Scientist: What are we starting from, and what is it meant to bind? Give me the two sequences first.

Colleague: The target is the large ribosomal subunit protein uL22 from a candidate-phyla bacterium, possibly a single domain of it. The binder is an antibody Fv, with residues numbered sequentially along each chain.

Target sequence: MQAVAHTKYTRISSKKAVIVADLVRGMSIPEALNTLQFTPKKAARILYKLVHSATSNAISKIGETKLTEDDFIIKEIRVNGGPMIKRNQPRARGRAFLIRKRMSHITVVVETK

Starting heavy and light chains: VH: EVQLVESGGGLIQPGGSLRLSCVVSGFTFSKYLMSWIRQAPGKGLEWVSVINLSGNAKYADSVKGRFTISRDSSQNTLYLQMNSLRAEDTAVYYCARLLYKFDAWGQGTLVTVSS VL: DIQMTQSPSPLSASVGDRVTITCQASQDIEDGLNWYQQKPGKAPKLLIHDADELHAGVPSRFSGSGSGTDFTFTISSLQPEDIATYYCQQADSYPLTFGGGTKVEIK

A model of the two together, with the target as the first chain:
Amino acid sequence: MQAVAHTKYTRISSKKAVIVADLVRGMSIPEALNTLQFTPKKAARILYKLVHSATSNAISKIGETKLTEDDFIIKEIRVNGGPMIKRNQPRARGRAFLIRKRMSHITVVVETK
Amino acid sequence: EVQLVESGGGLIQPGGSLRLSCVVSGFTFSKYLMSWIRQAPGKGLEWVSVINLSGNAKYADSVKGRFTISRDSSQNTLYLQMNSLRAEDTAVYYCARLLYKFDAWGQGTLVTVSS
Amino acid sequence: DIQMTQSPSPLSASVGDRVTITCQASQDIEDGLNWYQQKPGKAPKLLIHDADELHAGVPSRFSGSGSGTDFTFTISSLQPEDIATYYCQQADSYPLTFGGGTKVEIK
Repeated sequence: MQAVAHTKYTRISSKKAVIVADLVRGMSIPEALNTLQFTPKKAARILYKLVHSATSNAISKIGETKLTEDDFIIKEIRVNGGPMIKRNQPRARGRAFLIRKRMSHITVVVETK
Repeated sequence: EVQLVESGGGLIQPGGSLRLSCVVSGFTFSKYLMSWIRQAPGKGLEWVSVINLSGNAKYADSVKGRFTISRDSSQNTLYLQMNSLRAEDTAVYYCARLLYKFDAWGQGTLVTVSS
Repeated sequence: DIQMTQSPSPLSASVGDRVTITCQASQDIEDGLNWYQQKPGKAPKLLIHDADELHAGVPSRFSGSGSGTDFTFTISSLQPEDIATYYCQQADSYPLTFGGGTKVEIK
């Protein structure tokens, strides 16, 4: 039994998100949440919410009141690059420079042990 | 209502020891990282230590080996054991909860280390 | 360790002025920056998290912006109750670090 959570257009580079995703791939849900909570990176905060959401979706989908987070593992985390937002930022010397803001689409799949 | 109440501060000689306590209420203690932050008189804020749900801890370099953070979930209490105290440890010590931000703080307890 | 540099410090302004405080990180912290207000004799209070997200119950005259290494905190119209010291804090890596603070006074 699997459930999924997605987030799109998240302001994080795919490279930075993959680094954090690699910390928790294949972990049980309690281990993953503890690891993410203790990791002070933006990507960890995003993944923490996403893992929790995917697990809650799975529990609701099965409908059993005895299932908890302990009954699930992370099956998959996919991180795909999204559009890059380009901005000009004015500078004191009268020259703008380009700021590149990376985005990612992140998918978490959880399943029963 | 979220509350964090520190106690255990006082005047101590250099080389002495104190244990600070922080009793919390109004939230699920076991769901949050807990941290100590200190502020020397007239100075800025300095992070001291954090403890996770499993009891693993991290420390500022200035206190490593001298301070020990611990938590007792049955008592809803966070502790800071401070050994080998130095004059530069003089500060108000705040207890705070942490989930990527310090969104609740105690009012602090003063530790003065002076001869 | 990530160094956080705040300016100005101190800052004097009149009621109704726009007040701007800057914070610079020694390395890229994306939007992992929080802002706190501390009044004399009181604990700090969270105002803004993740660079630009207003914490619940905080008046809308407070705002934040920035990403990467350069961050700005703004009070759009200074009120008498805004006399306080303001701190930035990076939430990107341990050790967690604070800026040196900016004391805002009414002139």

Scientist: Where does the antibody sit, and how does it hold on?

Colleague: On a strongly basic patch. The target offers helix residues such as Lys16, Gln37, Phe38, Lys42 and Arg45, plus a short loop through Pro40 and Lys41. The heavy chain covers the greasier part: its Leu33 packs against target Gln37 and Phe38, and its Tyr100 reaches Leu36, Gln37, Pro40 and Arg45. The light chain brings acids: Glu30 pairs with target Lys16, Asp31 with Lys42 and Arg45, Asp50 with Arg45, and Asp92 with Lys41. Light Tyr94 packs on Phe38 and Pro40. Nothing here is measured: the complexes are modelled, and every binding outcome is a prediction drawn from those models.

Scientist: Start with light CDR-L3. What happens with methionine in place of Asp92?

Colleague: This mutant is predicted to bind much worse, so the parent stays as it is. In the parent, light Asp92 forms a salt bridge with target Lys41. The methionine has no reliably modelled position, so its own contacts can't be read. The likely reason is charge: methionine has none to offer a lysine.

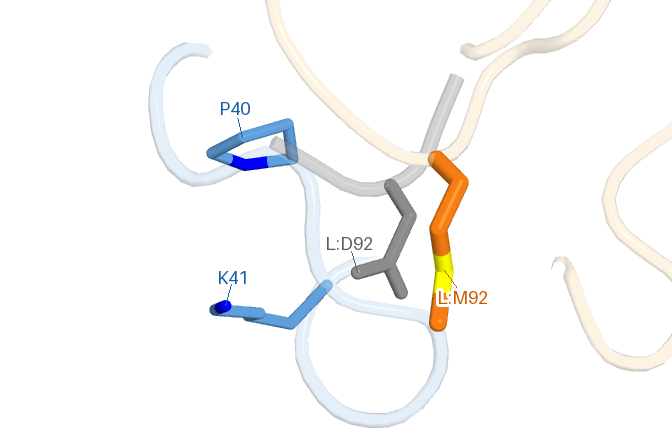
Light-chain methionine in place of Asp92, with the old side chain in gray, the new one in orange, and target Pro40 and Lys41 in blue. In every panel, a dashed line is a polar contact in that particular model; the discussion ignores those that don't recur across predictions.

Scientist: And next door, methionine in place of light Ala91?

Colleague: It is expected to be a stronger binder, and Met91 becomes part of the parent. Light Ala91 only grazes target Pro40, while the methionine packs against it. Light Tyr94 also gains a hydrogen bond to the backbone of target Phe38. A longer, nonpolar side chain probably suits the proline better than alanine's single methyl.

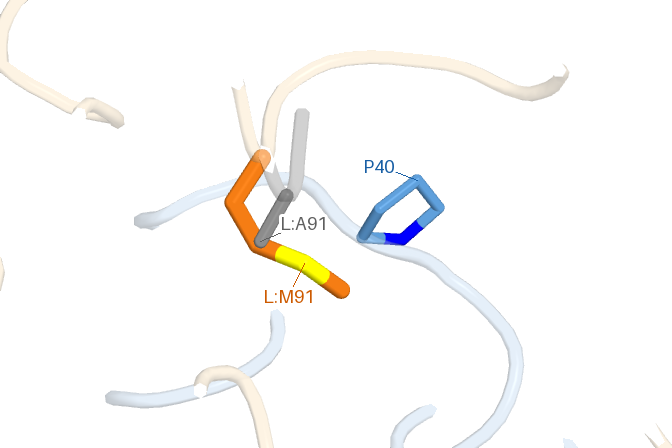
Light-chain methionine in place of Ala91, shown with target Pro40.

Scientist: Light Tyr94 is close by. What does alanine do in its place?

Colleague: The prediction is much weaker binding, and the parent keeps its tyrosine. Light Tyr94 packs on target Phe38 and Pro40 and hydrogen-bonds to the backbone of Phe38. Alanine is too small to replace that packing and has no side-chain polar group, which plausibly accounts for the drop. The model doesn't place Ala94 with any confidence, though.

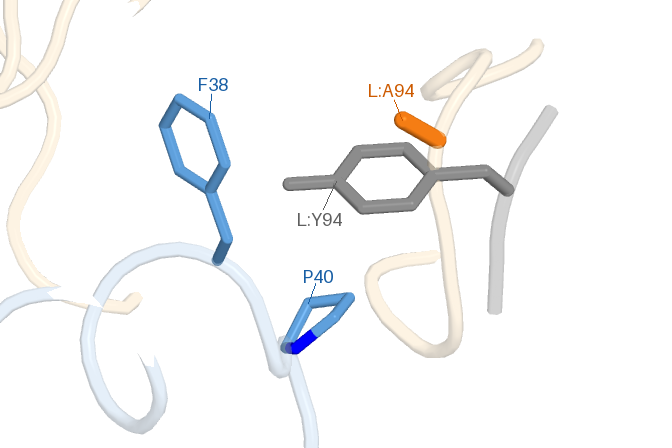
Light-chain alanine in place of Tyr94, shown with target Phe38 and Pro40.

Scientist: Now the heavy chain. Leu33 sits in CDR-H1; what about alanine in place of it?

Colleague: Binding is predicted to be far worse, so heavy Leu33 stays in the parent. The leucine packs on target Gln37 and Phe38, and the alanine holds no steady contact. The whole pose shifts as well. Heavy Lys31 loses its backbone hydrogen bond to Gln37, and heavy Tyr100 loses its bond to the backbone of Leu36. New contacts from heavy Leu53 and Asn56 don't make up for this in the prediction. Loss of nonpolar bulk is the probable cause.

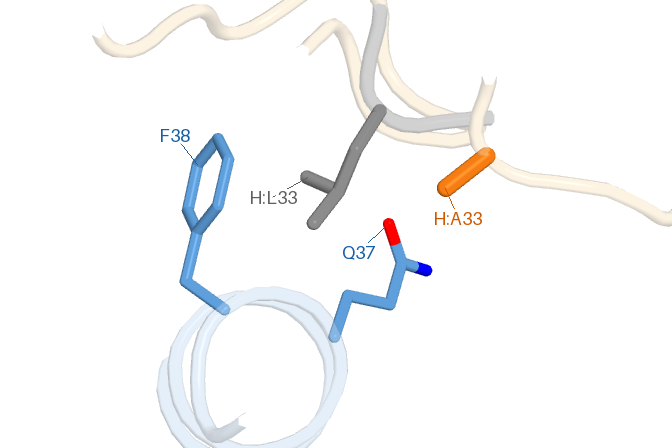
Heavy-chain alanine in place of Leu33, shown with target Gln37 and Phe38.

Scientist: One position back, glutamate in place of heavy Tyr32?

Colleague: This one is expected to be a weaker binder, and the parent is unchanged. Heavy Tyr32 itself only skims target Gln37, and Glu32 makes no steady contact. The pose moves: heavy Lys31 and Leu99 lose their contacts with Gln37, while heavy Asn56 picks up Asn34 and Phe38. These contacts don't settle why the mutant does worse. They do show that adding an acid near a basic target isn't enough when the acid finds no partner.

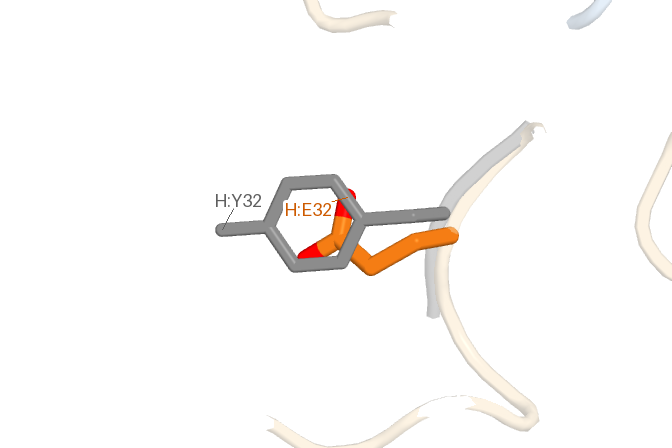
Heavy-chain glutamate in place of Tyr32, with the old binder laid onto the new pose and no target residue close enough to be drawn.

Scientist: Let's go to CDR-H3. What does arginine do in place of heavy Tyr100?

Colleague: It is predicted to bind worse than the parent, which keeps the tyrosine. Heavy Tyr100 hydrogen-bonds to the backbone of target Leu36 and Ala44 and packs on Pro40, Ala44 and Arg45. The arginine instead lies against Lys42 and Arg45. Putting a positive charge beside two others is probably unfavorable.

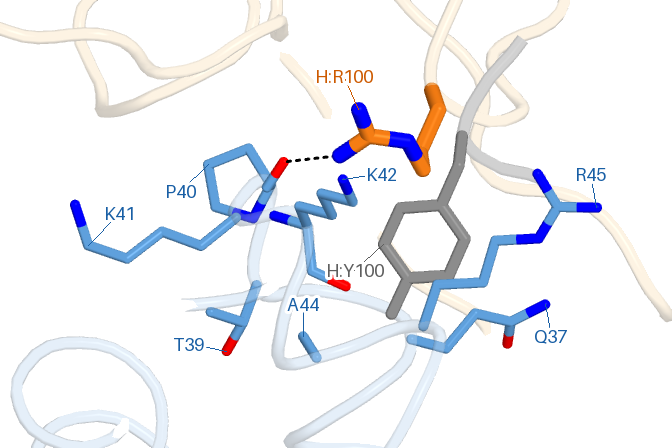
Heavy-chain arginine in place of Tyr100, shown with target Gln37, Thr39, Pro40, Lys41, Lys42, Ala44 and Arg45.

Scientist: And its neighbor, with lysine in place of heavy Leu99?

Colleague: Stronger binding is predicted, and Lys99 joins Met91 in the parent. Heavy Leu99 packs on target Gln37. The lysine keeps that contact, adds packing on Tyr48 and hydrogen-bonds to it. Light Ser93 also gains a hydrogen bond to Lys41. Lysine's long chain and polar end plausibly let it use the tyrosine in a way leucine can't.

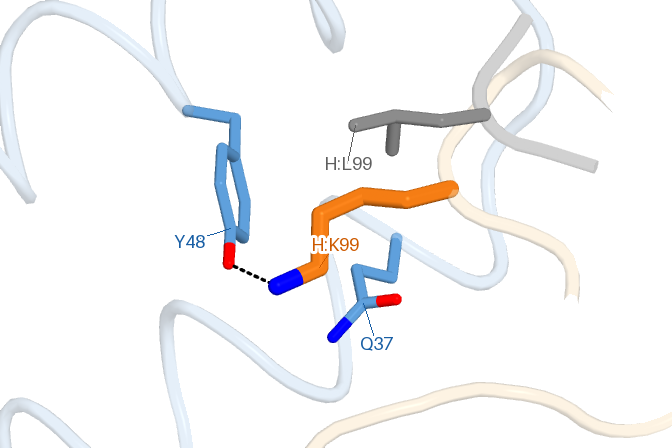
Heavy-chain lysine in place of Leu99, shown with target Gln37 and Tyr48.

Scientist: Back to heavy Tyr100 in this new parent. What about asparagine there?

Colleague: That mutant is expected to be a much weaker binder, so the parent stands. Here heavy Tyr100 hydrogen-bonds to the backbone of target Leu36, Gln37 and Ala44, and packs on Gln37, Arg45 and Tyr48. Asparagine keeps only packing on Arg45. The pose shifts too, and light Asp31 loses its salt bridge with Arg45. A small polar side chain likely can't fill the space of an aromatic ring.

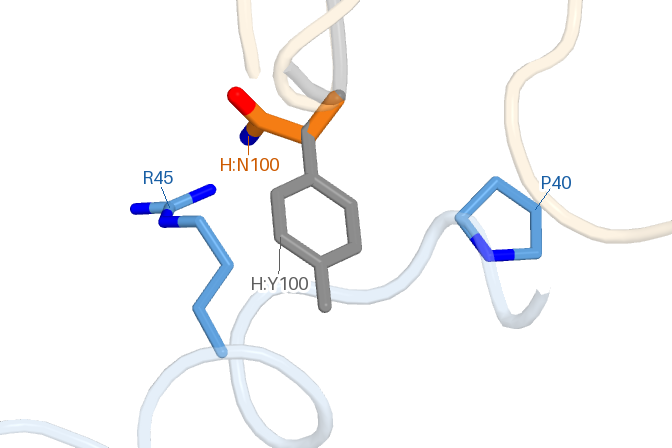
Heavy-chain asparagine in place of Tyr100, with the old binder laid onto the new pose and target Pro40 and Arg45 drawn.

Scientist: What if light position 91 goes back to its starting residue, alanine in place of Met91?

Colleague: The mutant is predicted to bind worse, so Met91 stays. The methionine packs on target Pro40, and its backbone hydrogen-bonds to Arg45. Alanine merely brushes Pro40 and Lys41, and light Ser93 loses its bond to Lys41. This agrees with the earlier comparison of the same two residues, and again the shorter side chain is the likely reason.

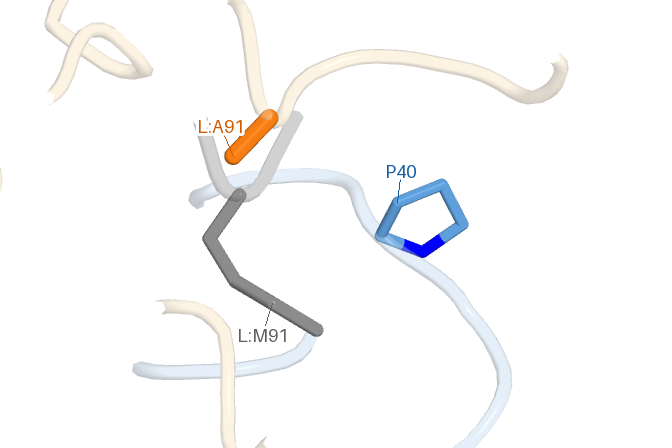
Light-chain alanine in place of Met91, shown with target Pro40.

Scientist: Heavy Tyr100 once more: valine in its place?

Colleague: Predicted binding falls a long way, and the parent doesn't change. Valine retains packing on target Arg45 but loses the contacts with Gln37 and Tyr48, along with the hydrogen bonds to the backbone of Leu36, Gln37 and Ala44. On the light chain, Tyr94 no longer packs on Phe38. Valine is nonpolar, so greasiness alone doesn't seem to be enough here; it is also small and has no ring.

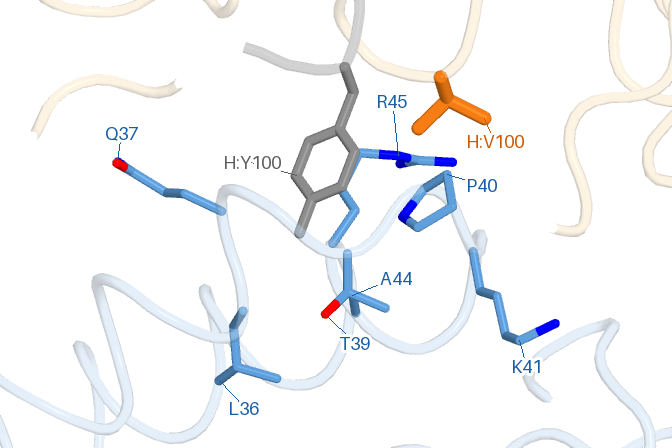
Heavy-chain valine in place of Tyr100, shown with target Leu36, Gln37, Thr39, Pro40, Lys41, Ala44 and Arg45.

Scientist: Then phenylalanine in place of heavy Tyr100, which removes just the hydroxyl?

Colleague: It is expected to be a stronger binder than the parent, and Phe100 is carried forward with Met91 and Lys99. The tyrosine's hydrogen bonds to the target backbone disappear. In exchange, the phenylalanine packs on Leu36 and Ala44 while still packing on Gln37, Arg45 and Tyr48. Light Ser93 loses its bond to Lys41, yet the prediction still improves. The inference is that the aromatic ring matters more here than the hydroxyl.

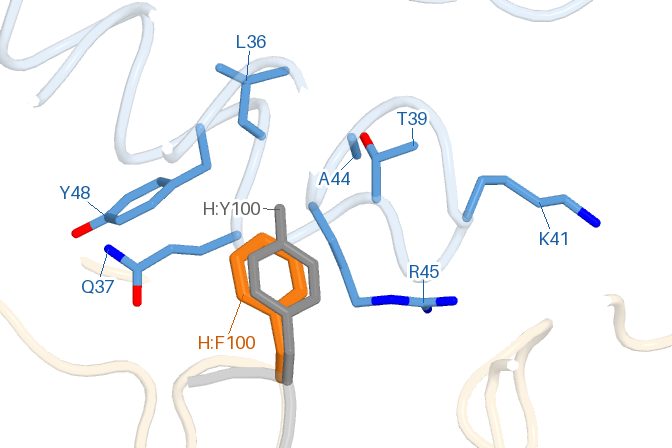
Heavy-chain phenylalanine in place of Tyr100, shown with target Leu36, Gln37, Thr39, Lys41, Ala44, Arg45 and Tyr48.

Scientist: In CDR-H2, what does serine do in place of heavy Asn56?

Colleague: Predicted binding is essentially unchanged, so the parent keeps asparagine. Both residues pack on target Phe38. Both are small and polar, which probably makes them interchangeable at this spot.

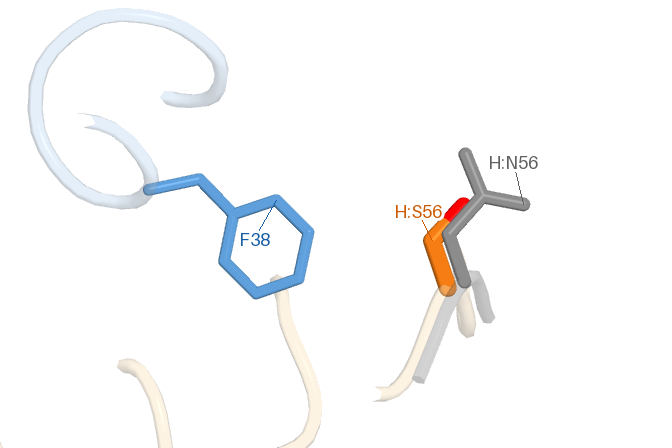
Heavy-chain serine in place of Asn56, shown with target Phe38.

Scientist: And leucine in place of heavy Lys99, now that Phe100 is beside it?

Colleague: No clear difference is predicted, and Lys99 is retained. Leucine still packs on target Gln37 and Tyr48 but gives up the hydrogen bond to Tyr48. Heavy Leu33 gains a backbone hydrogen bond to Gln37, while light Tyr94 loses its bond to the backbone of Phe38. So the lysine's earlier advantage, seen beside Tyr100, isn't evident beside Phe100. Shared packing may explain the near tie.

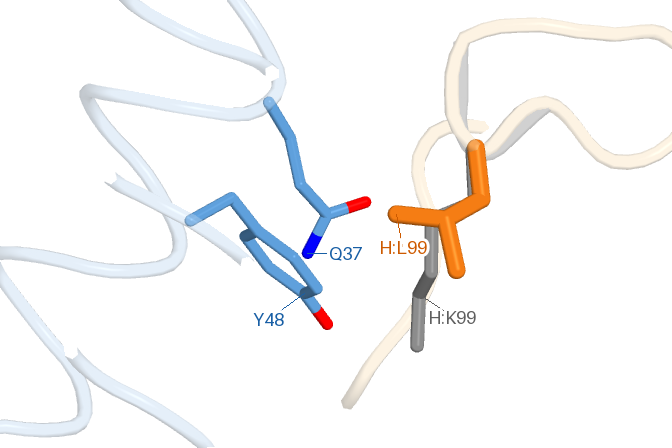
Heavy-chain leucine in place of Lys99, shown with target Gln37 and Tyr48.

Scientist: Light Asp92 again, this time with isoleucine in its place?

Colleague: The mutant is predicted to bind worse, and the aspartate remains in the parent. Light Asp92 forms a salt bridge with target Lys41, and its backbone hydrogen-bonds to Pro40 and Lys41. Isoleucine only packs on Lys41. Light Met91 and Tyr94 each lose a hydrogen bond as well. As with methionine, an uncharged side chain can't pair with the lysine.

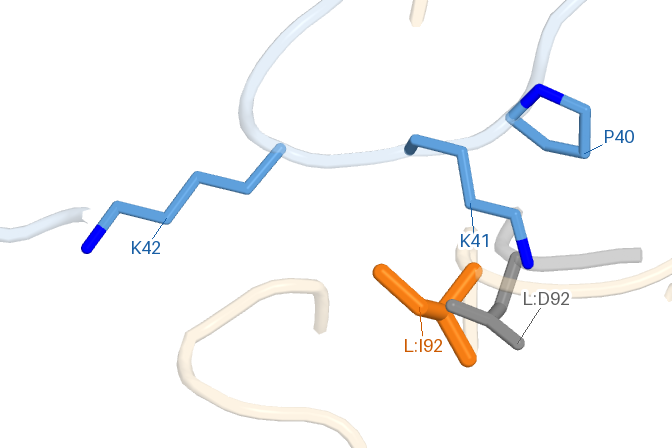
Light-chain isoleucine in place of Asp92, shown with target Pro40, Lys41 and Lys42.

Scientist: And threonine in place of light Tyr94?

Colleague: Weaker binding is expected, so the parent holds. Threonine just touches target Pro40 and loses the tyrosine's packing on Phe38 and its hydrogen bond to that residue's backbone. Heavy Lys58 gains a bond to the Phe38 backbone, but heavy Lys31 loses its own to Gln37. Threonine has a hydroxyl, yet it is probably too small to do the tyrosine's work.

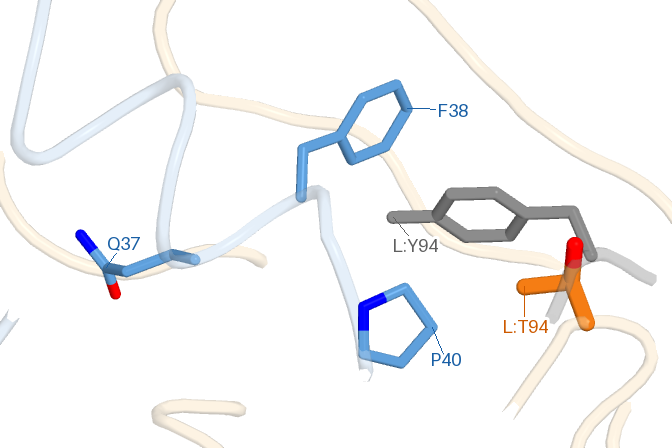
Light-chain threonine in place of Tyr94, shown with target Gln37, Phe38 and Pro40.

Scientist: So which design comes out on top?

Colleague: The parent as it now stands, with light Met91, heavy Lys99 and heavy Phe100. It is predicted to bind far better than the starting design, and its interface is modelled with confidence.

Final heavy and light chains: VH: EVQLVESGGGLIQPGGSLRLSCVVSGFTFSKYLMSWIRQAPGKGLEWVSVINLSGNAKYADSVKGRFTISRDSSQNTLYLQMNSLRAEDTAVYYCARLKFKFDAWGQGTLVTVSS VL: DIQMTQSPSPLSASVGDRVTITCQASQDIEDGLNWYQQKPGKAPKLLIHDADELHAGVPSRFSGSGSGTDFTFTISSLQPEDIATYYCQQMDSYPLTFGGGTKVEIK

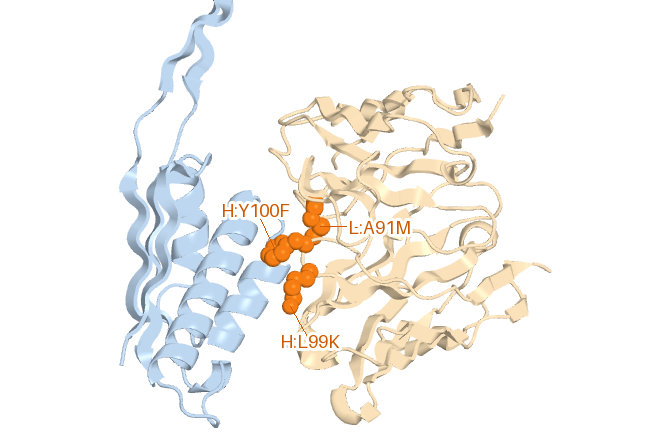
The whole final complex, with the target in pale blue, the binder in pale orange, and the side chains that differ from the start as orange spheres.

Scientist: What does this target want from a binder?

Colleague: The predictions favor a greasy, aromatic center flanked by acids. Heavy 100 wants an aromatic ring against target Leu36, Gln37, Ala44, Arg45 and Tyr48: phenylalanine is preferred to tyrosine, and arginine, asparagine and valine all do worse. Heavy 33 wants more nonpolar bulk than alanine for Gln37 and Phe38. Light 94 favors tyrosine over alanine or threonine, and light 91 favors methionine over alanine against Pro40.

Scientist: And the charged positions?

Colleague: Light 92 should stay acidic to face Lys41, since both uncharged replacements are predicted to be weaker. Light Glu30, Asp31 and Asp50 also pair with target lysines or Arg45, so keeping them looks sensible, though no mutation tests them directly.

Scientist: Where is there freedom, and what should a designer avoid?

Colleague: Heavy 56 tolerates asparagine or serine. Heavy 99 accepts lysine or leucine beside Phe100, though lysine is favored beside Tyr100. The predictions advise against shrinking the side chains that pack on Phe38 and Pro40, placing arginine at heavy 100, or putting glutamate at heavy 32, where it finds no partner. Whether any of these designs really binds remains unknown.